Interviewer: The target is general transcription and DNA repair factor IIH subunit TFB5, from Sordariomycetes.

Target sequence: MPRAIRGVLIECDPSIKSIIVNIDSKNHDYIIEDLDEERVVVKENMVALLKQKLEDRLKENLPPAQNQAPSEDEKDKNPTASQTQASPSPSP

Starting nanobody, numbered sequentially: QVQLVESGGGLVRTGGSLRLSCAASGSISGPNVIKWYRQAPGLQREWIATIFRAGEILYASSVEGRFTGSRENEETVYLYLNNLEPEDTAVYYCEVLSFDSFRSYWGQGTQVTVSS

Predicted structure:
């Protein structure tokens, strides 16, 4: 295959950029150049798969309310950012 | 600049129905994921539903069975609100993640008021 890989500049919200970088971190299949917190150059032939992976990540990160899940004051179920934003919880 | 416009809100009696729409213009048309939220006065914004590019729809348990999302095209989606109750009174918002621009956009909201 030719060495020249066409790149596509993606200008995106920082939150979307973070997800893209996380997707790429596994095998480095997508990003040609990470420019800054809002811009990244991606391989043109990988854009469609990247979109699918991004959508998959959105499904994984839906709020608990999509299930018969408890209210947002449930604190210990998810080790992600919403639980770690609190100061160290006080001990009883 | 590109705008999202929610519409279709209004005053309706308990048990009534409304159809909300979320319409995108400009550069945010095309393949997208749309999320619906609502916010009652003094409360946190509540996620209601997400409509994915391929048409899959996920609903919050609080509205499942009563609200139905649908996609007319890449620029317009609807949210059908059925069996409305006073507790559904809120401003309803859509957020669109465009897969052309990789940006999220929010509308100004549309008011839904359910009277007893």
């Amino acid at each position: 295959m030719p060495r020249a890989i066409r790149g596509v500049l993606i200008e995106c919200d920082p939150s979307i950029k973070s997800i893209i970088v996380n997707i790429d971190s596994k095998n480095h299949d997508y990003i040609i150049e990470d420019l800054d917190e809002e811009r990244v150059v991606v391989k043109e032939n990988m854009v469609a798969l990247l979109k699918q992976k991004l959508e998959d990540r959105l499904k994984e990160n839906l709020p608990p309310a999509q299930n018969q899940a408890p209210s947002e004051d449930e604190k210990d179920k998810n080790p992600t950012a919403s639980q770690t934003q609190a100061s160290p919880s006080p001990s009883p | 600049q590109v705008q999202l416009v929610e519409s279709g809100g209004g005053l309706v009696r308990t048990g009534g129905s409304l159809r909300l729409s979320c319409a995108a213009s400009g550069s945010i048309s095309g393949p997208n994921v749309i999320k619906w939220y609502r916010q009652a006065p003094g409360l946190q914004r509540e996620w209601i539903a997400t409509i994915f590019r391929a048409g899959e729809i996920l609903y919050a348990s609080s509205v499942e069975g009563r609200f139905t999302g649908s996609r007319e095209n890449e620029e317009t989606v609807y949210l059908y609100l059925n069996n409305l109750e006073p507790e559904d009174t809120a401003v309803y918002y859509c957020e669109v993640l465009s897969f052309d621009s990789f940006r999220s956009y929010w509308g100004q909201g549309t008011q839904v008021t359910v009277s007893s």

Designer: All structures and binding effects here are computed, not measured, and may be mistaken.

Interviewer: Binder L58, in CDR2, rests against target L62. I claim L58R binds better. Agree or disagree?

Designer: Agree, it is predicted to bind better and becomes the parent sequence. The arginine keeps target L62, reaches P64 and A65, and hydrogen-bonds to the P63 backbone. Its length and polar tip probably suit this loop.

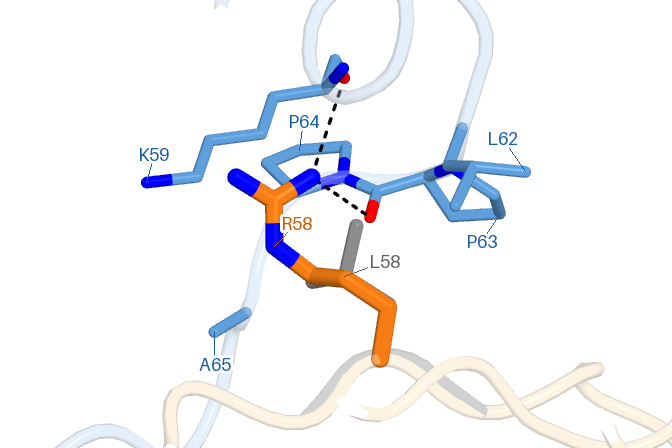
L58R near target L62, P63, P64 and A65, with the old side chain gray, the new one orange and the target blue. Throughout, dashed lines are the polar contacts of just the one model drawn; the text follows the consensus of the predictions, so the two can differ.

Interviewer: Binder F52, in CDR2, lies against target E55, L58, K59 and L62. Does binding go down with F52I?

Designer: Yes, predicted binding drops sharply, and no reliable pose emerges. A branched side chain may be unable to cover that stretch as the flat ring does.

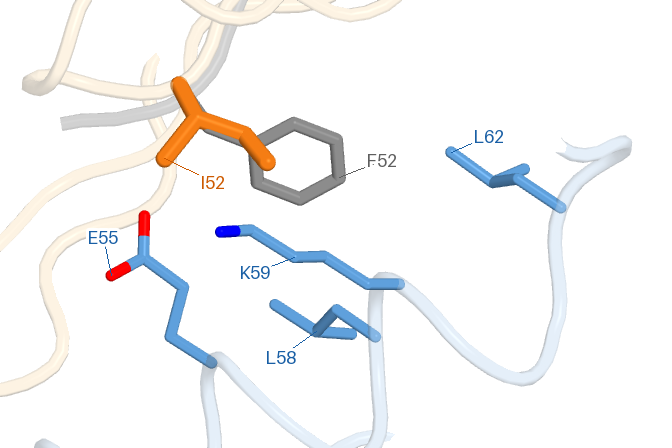
F52I with target E55, L58, K59 and L62.

Interviewer: Binder Y59 in CDR2 grazes target P63, and S101 in CDR3 grazes target E11. Is Y59L with S101V better, worse or a tie?

Designer: A predicted tie, so the parent stays. The leucine makes no lasting contact and the valine still grazes E11. The pose shifts, and binder F102 gains a backbone hydrogen bond to target D13 while binder R53 loses its side-chain bonds. Gains and losses may cancel.

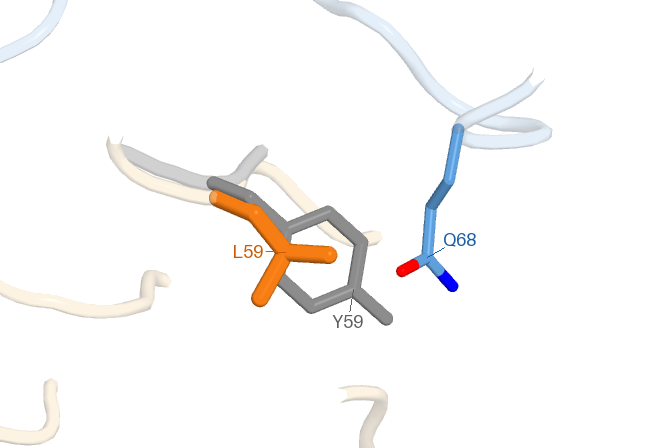
Y59L with target Q68.

Interviewer: Binder R103, in CDR3, leans on target E11 and forms a salt bridge with it. What does R103W do?

Designer: It erodes predicted binding and leaves the pose uncertain. Losing the positive charge beside an acidic loop is a likely cause.

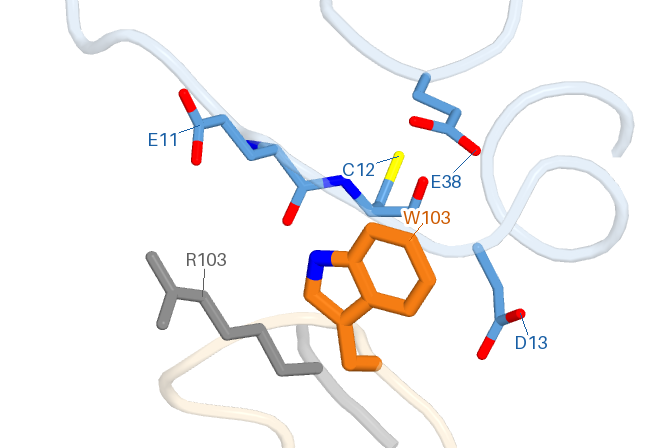
R103W with target E11, C12, D13 and E38.

Interviewer: Back to binder F52 and its contacts from target E55 to L62. Suppose I say F52W improves on the parent sequence.

Designer: I disagree; it is predicted to bind far worse, with no dependable pose. Being aromatic is evidently not enough, and the site seems to need phenylalanine's size and shape.

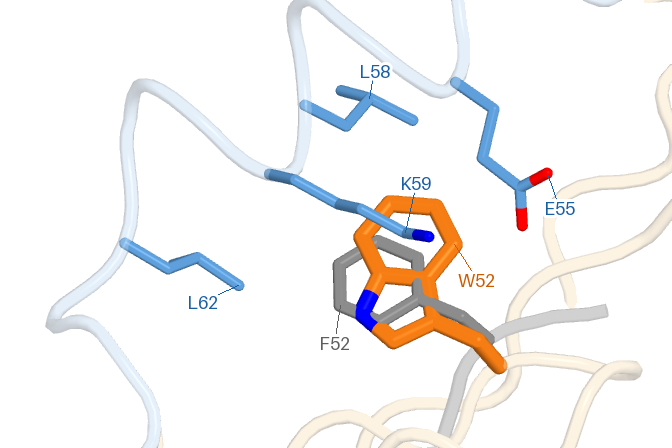
F52W with target E55, L58, K59 and L62.

Interviewer: Binder R53, in CDR2, hydrogen-bonds to target Q52 and holds target E55 through packing, a salt bridge and a backbone hydrogen bond. Does R53Y lower binding?

Designer: Yes, in the prediction. Of those contacts, only the backbone bond survives. Binder E56 now rests on target K59, but that apparently cannot replace the charge pair.

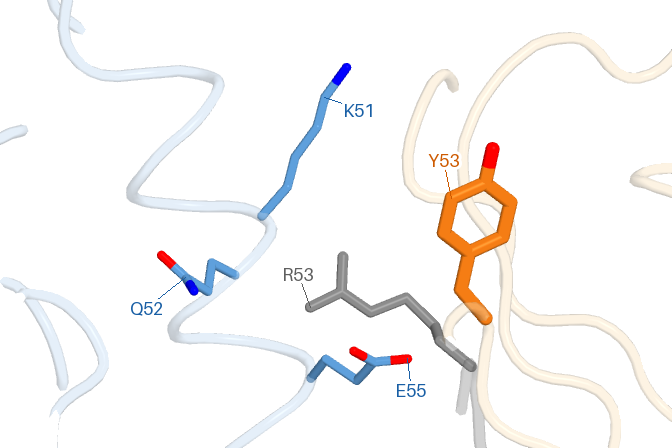
R53Y with target K51, Q52 and E55.

Interviewer: R103M replaces the binder arginine paired with target E11. How would you tag this candidate?

Designer: Worse, as modelled. Methionine touches target C12 but forms no salt bridge. Two uncharged replacements now fall short, which suggests the charge matters.

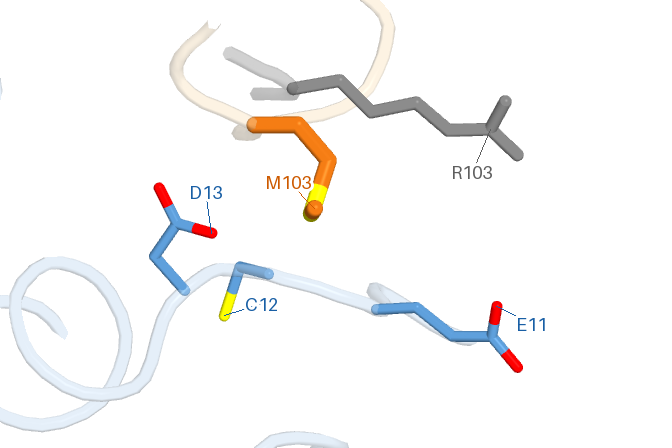
R103M with target E11, C12 and D13.

Interviewer: Binder E56, in CDR2, forms a salt bridge with target K59. Briefly, how does E56M change binding?

Designer: It is expected to weaken it. Methionine lies against K59, but nonpolar contact seems a poor trade for an opposite charge.

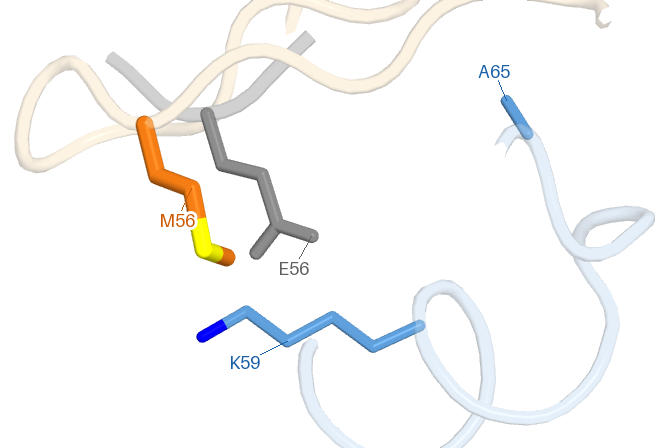
E56M with target K59 and A65.

Interviewer: R53G removes the binder side chain that engages target Q52 and E55. Would you agree it binds better?

Designer: No, it is predicted to bind worse. The backbone bond to E55 remains, and binder F99 picks up target L58. As with tyrosine, the loss of arginine's polar contacts probably explains the decline.

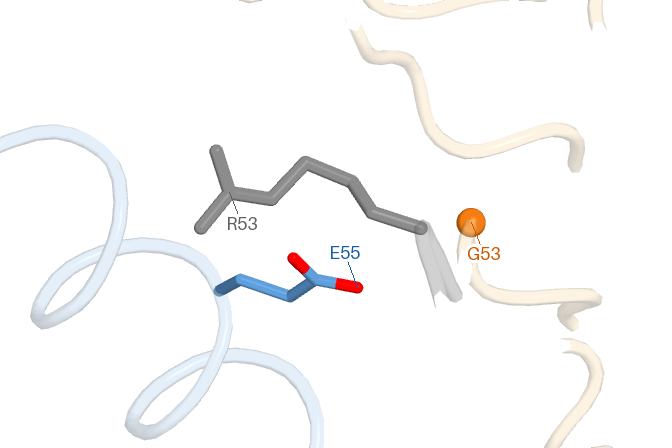
R53G with target E55.

Interviewer: Binder F52 covers target E55, L58, K59 and L62, while F102, in CDR3, touches target I10, K51 and L54. Does binding fall with F52L plus F102V?

Designer: Yes, steeply in the prediction, and no convincing pose is found. Both rings give way to smaller side chains, which may leave gaps, but the two effects cannot be separated.

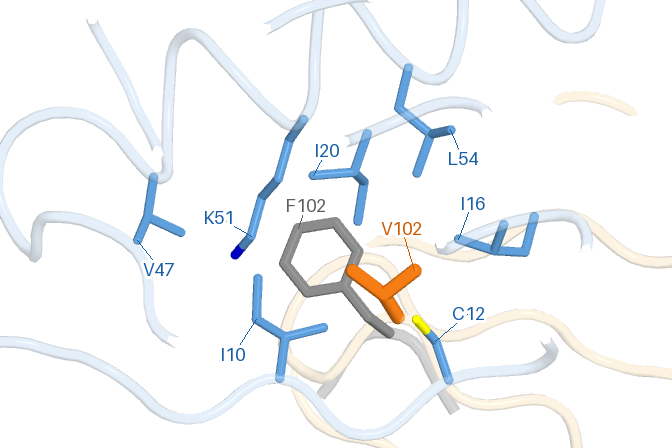
F102V with target I10, C12, I16, I20, V47, K51 and L54.

Interviewer: Now F102W alone, at the binder position touching target I10, K51 and L54. Better, worse or tie?

Designer: Better, by prediction, and it becomes the parent sequence. Tryptophan keeps those contacts, adds target C12, I20, V47 and L50, and makes a backbone-to-backbone hydrogen bond with D13. Binder R103 also settles against D13. The larger ring probably fills a hydrophobic pocket between the target's strand and helices more completely.

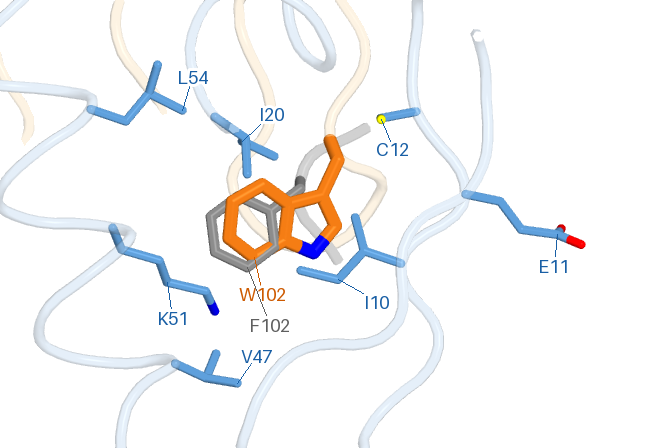
F102W with target I10, E11, C12, I20, V47, K51 and L54.

Interviewer: Binder F52 still spans target E55 to L62, and binder R58 rests on L62. What is the effect of F52I with R58K?

Designer: It severely erodes predicted binding. Isoleucine keeps only target E55 and K59, and the lysine moves to K59, so neither holds L62. The pose shifts, and binder W47 loses target P63. F52I was already damaging alone, so the lysine's share is unclear.

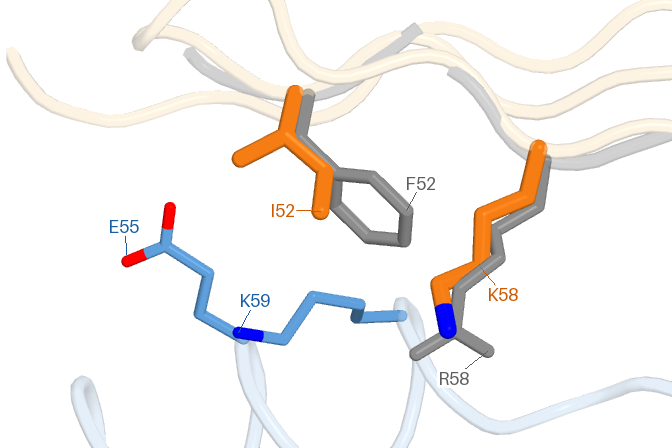
F52I and R58K with target E55 and K59.

Interviewer: Binder S101 skims target E11, and W102 fills the pocket. My claim is that S101D with W102F beats the parent sequence.

Designer: I disagree; it is predicted to bind worse. Phenylalanine retains only target I10, K51 and L54 and loses the D13 backbone bond, while the aspartate still skims E11. Undoing the tryptophan gain could explain this, though the added acid may contribute.

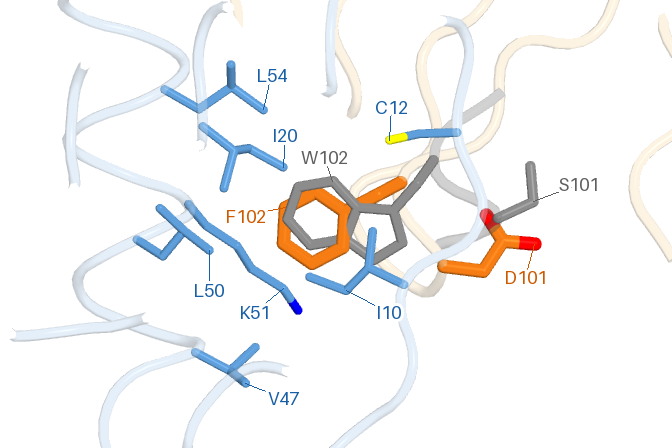
S101D and W102F with target I10, C12, I20, V47, L50, K51 and L54.

Interviewer: Binder L97, in CDR3, sits against target I16. Does L97D reduce binding?

Designer: Yes, the predicted loss is large. Aspartate finds no stable partner, the pose shifts, and binder R53 loses its salt bridge to target E55. A charge is probably costly beside hydrophobic I16.

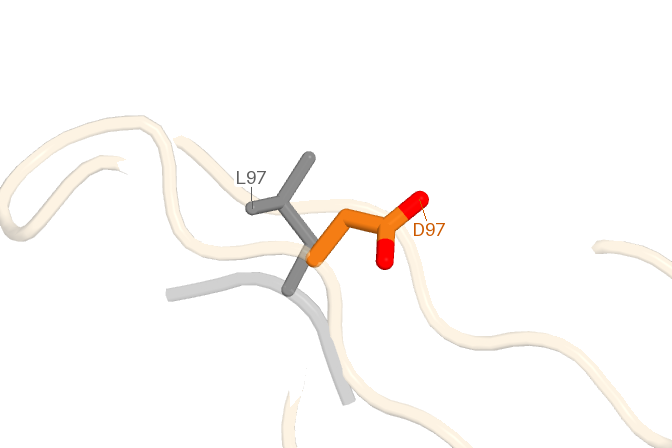
L97D, with no target residue close enough to be drawn.

Interviewer: Binder K35, in CDR1, just brushes target L58, as binder S101 does target E11. What tag does K35F with S101T get?

Designer: Better, as computed, so both substitutions enter the parent sequence. The pose shifts, but the phenylalanine only brushes target P64 and the threonine E11. These contacts don't explain the gain, and neither substitution can be credited alone.

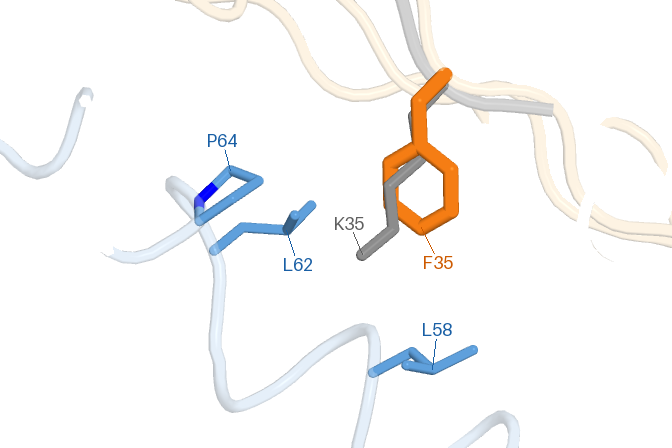
K35F with target L58, L62 and P64.

Interviewer: Binder F99, in CDR3, lies on target K51, L54 and E55, with a backbone hydrogen bond to K51, and W102 occupies the pocket. How does F99L with W102F change binding?

Designer: It greatly weakens predicted binding, so the parent stays. Leucine keeps only its K51 contacts, and phenylalanine loses target C12, I20 and the D13 bond. The pose shifts, and binder S104 also lets go of D13. Shrinking both side chains probably loosens CDR3, though their shares are unknown.

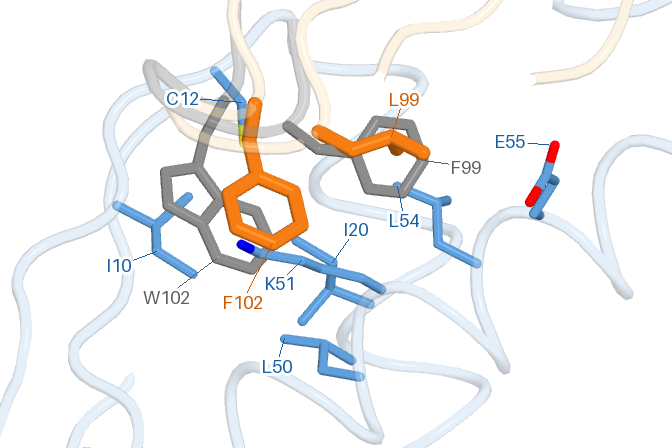
F99L and W102F with target I10, C12, I20, L50, K51, L54 and E55.

Interviewer: Which design is best overall?

Designer: The one carrying K35F, L58R, S101T and F102W. It is predicted to bind far better than the start, with a confidently modelled interface.

Final sequence: QVQLVESGGGLVRTGGSLRLSCAASGSISGPNVIFWYRQAPGLQREWIATIFRAGEIRYASSVEGRFTGSRENEETVYLYLNNLEPEDTAVYYCEVLSFDTWRSYWGQGTQVTVSS

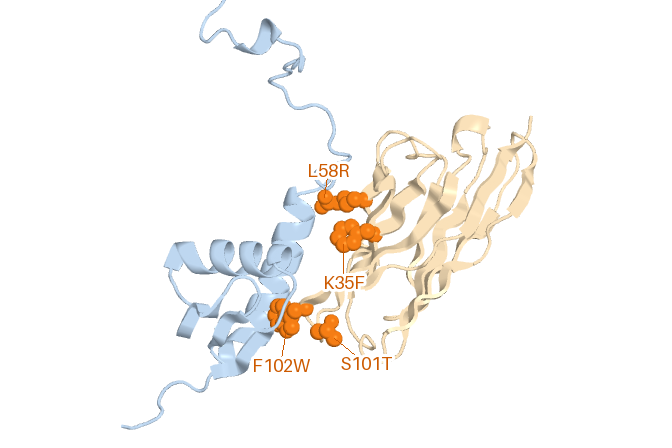
The whole final complex, with the target pale blue, the binder pale orange and the side chains that differ from the start as orange spheres.

Interviewer: What does this target want from a binder?

Designer: The predictions favor a hydrophobic core. That means tryptophan at binder 102 for the pocket around target I10, I20, V47 and L50, and phenylalanine at binder 52 against the helix from E55 to K59. Binder L97 covers target I16 and binder F99 covers K51, L54 and E55, although F99 is never changed alone.

Around that core, they favor complementary charges: binder R53 for target E55, binder E56 for target K59, and binder R103 for the acidic stretch at target E11 and D13. Arginine at binder 58 suits the L62 loop, though only its L62 contact persists in the final model. Binder F35 and T101 are supported only as a pair.

They argue against swapping binder F52 for a branched or larger residue, shrinking W102, putting an acid at binder 97, or removing the charges at binder 53, 56 and 103.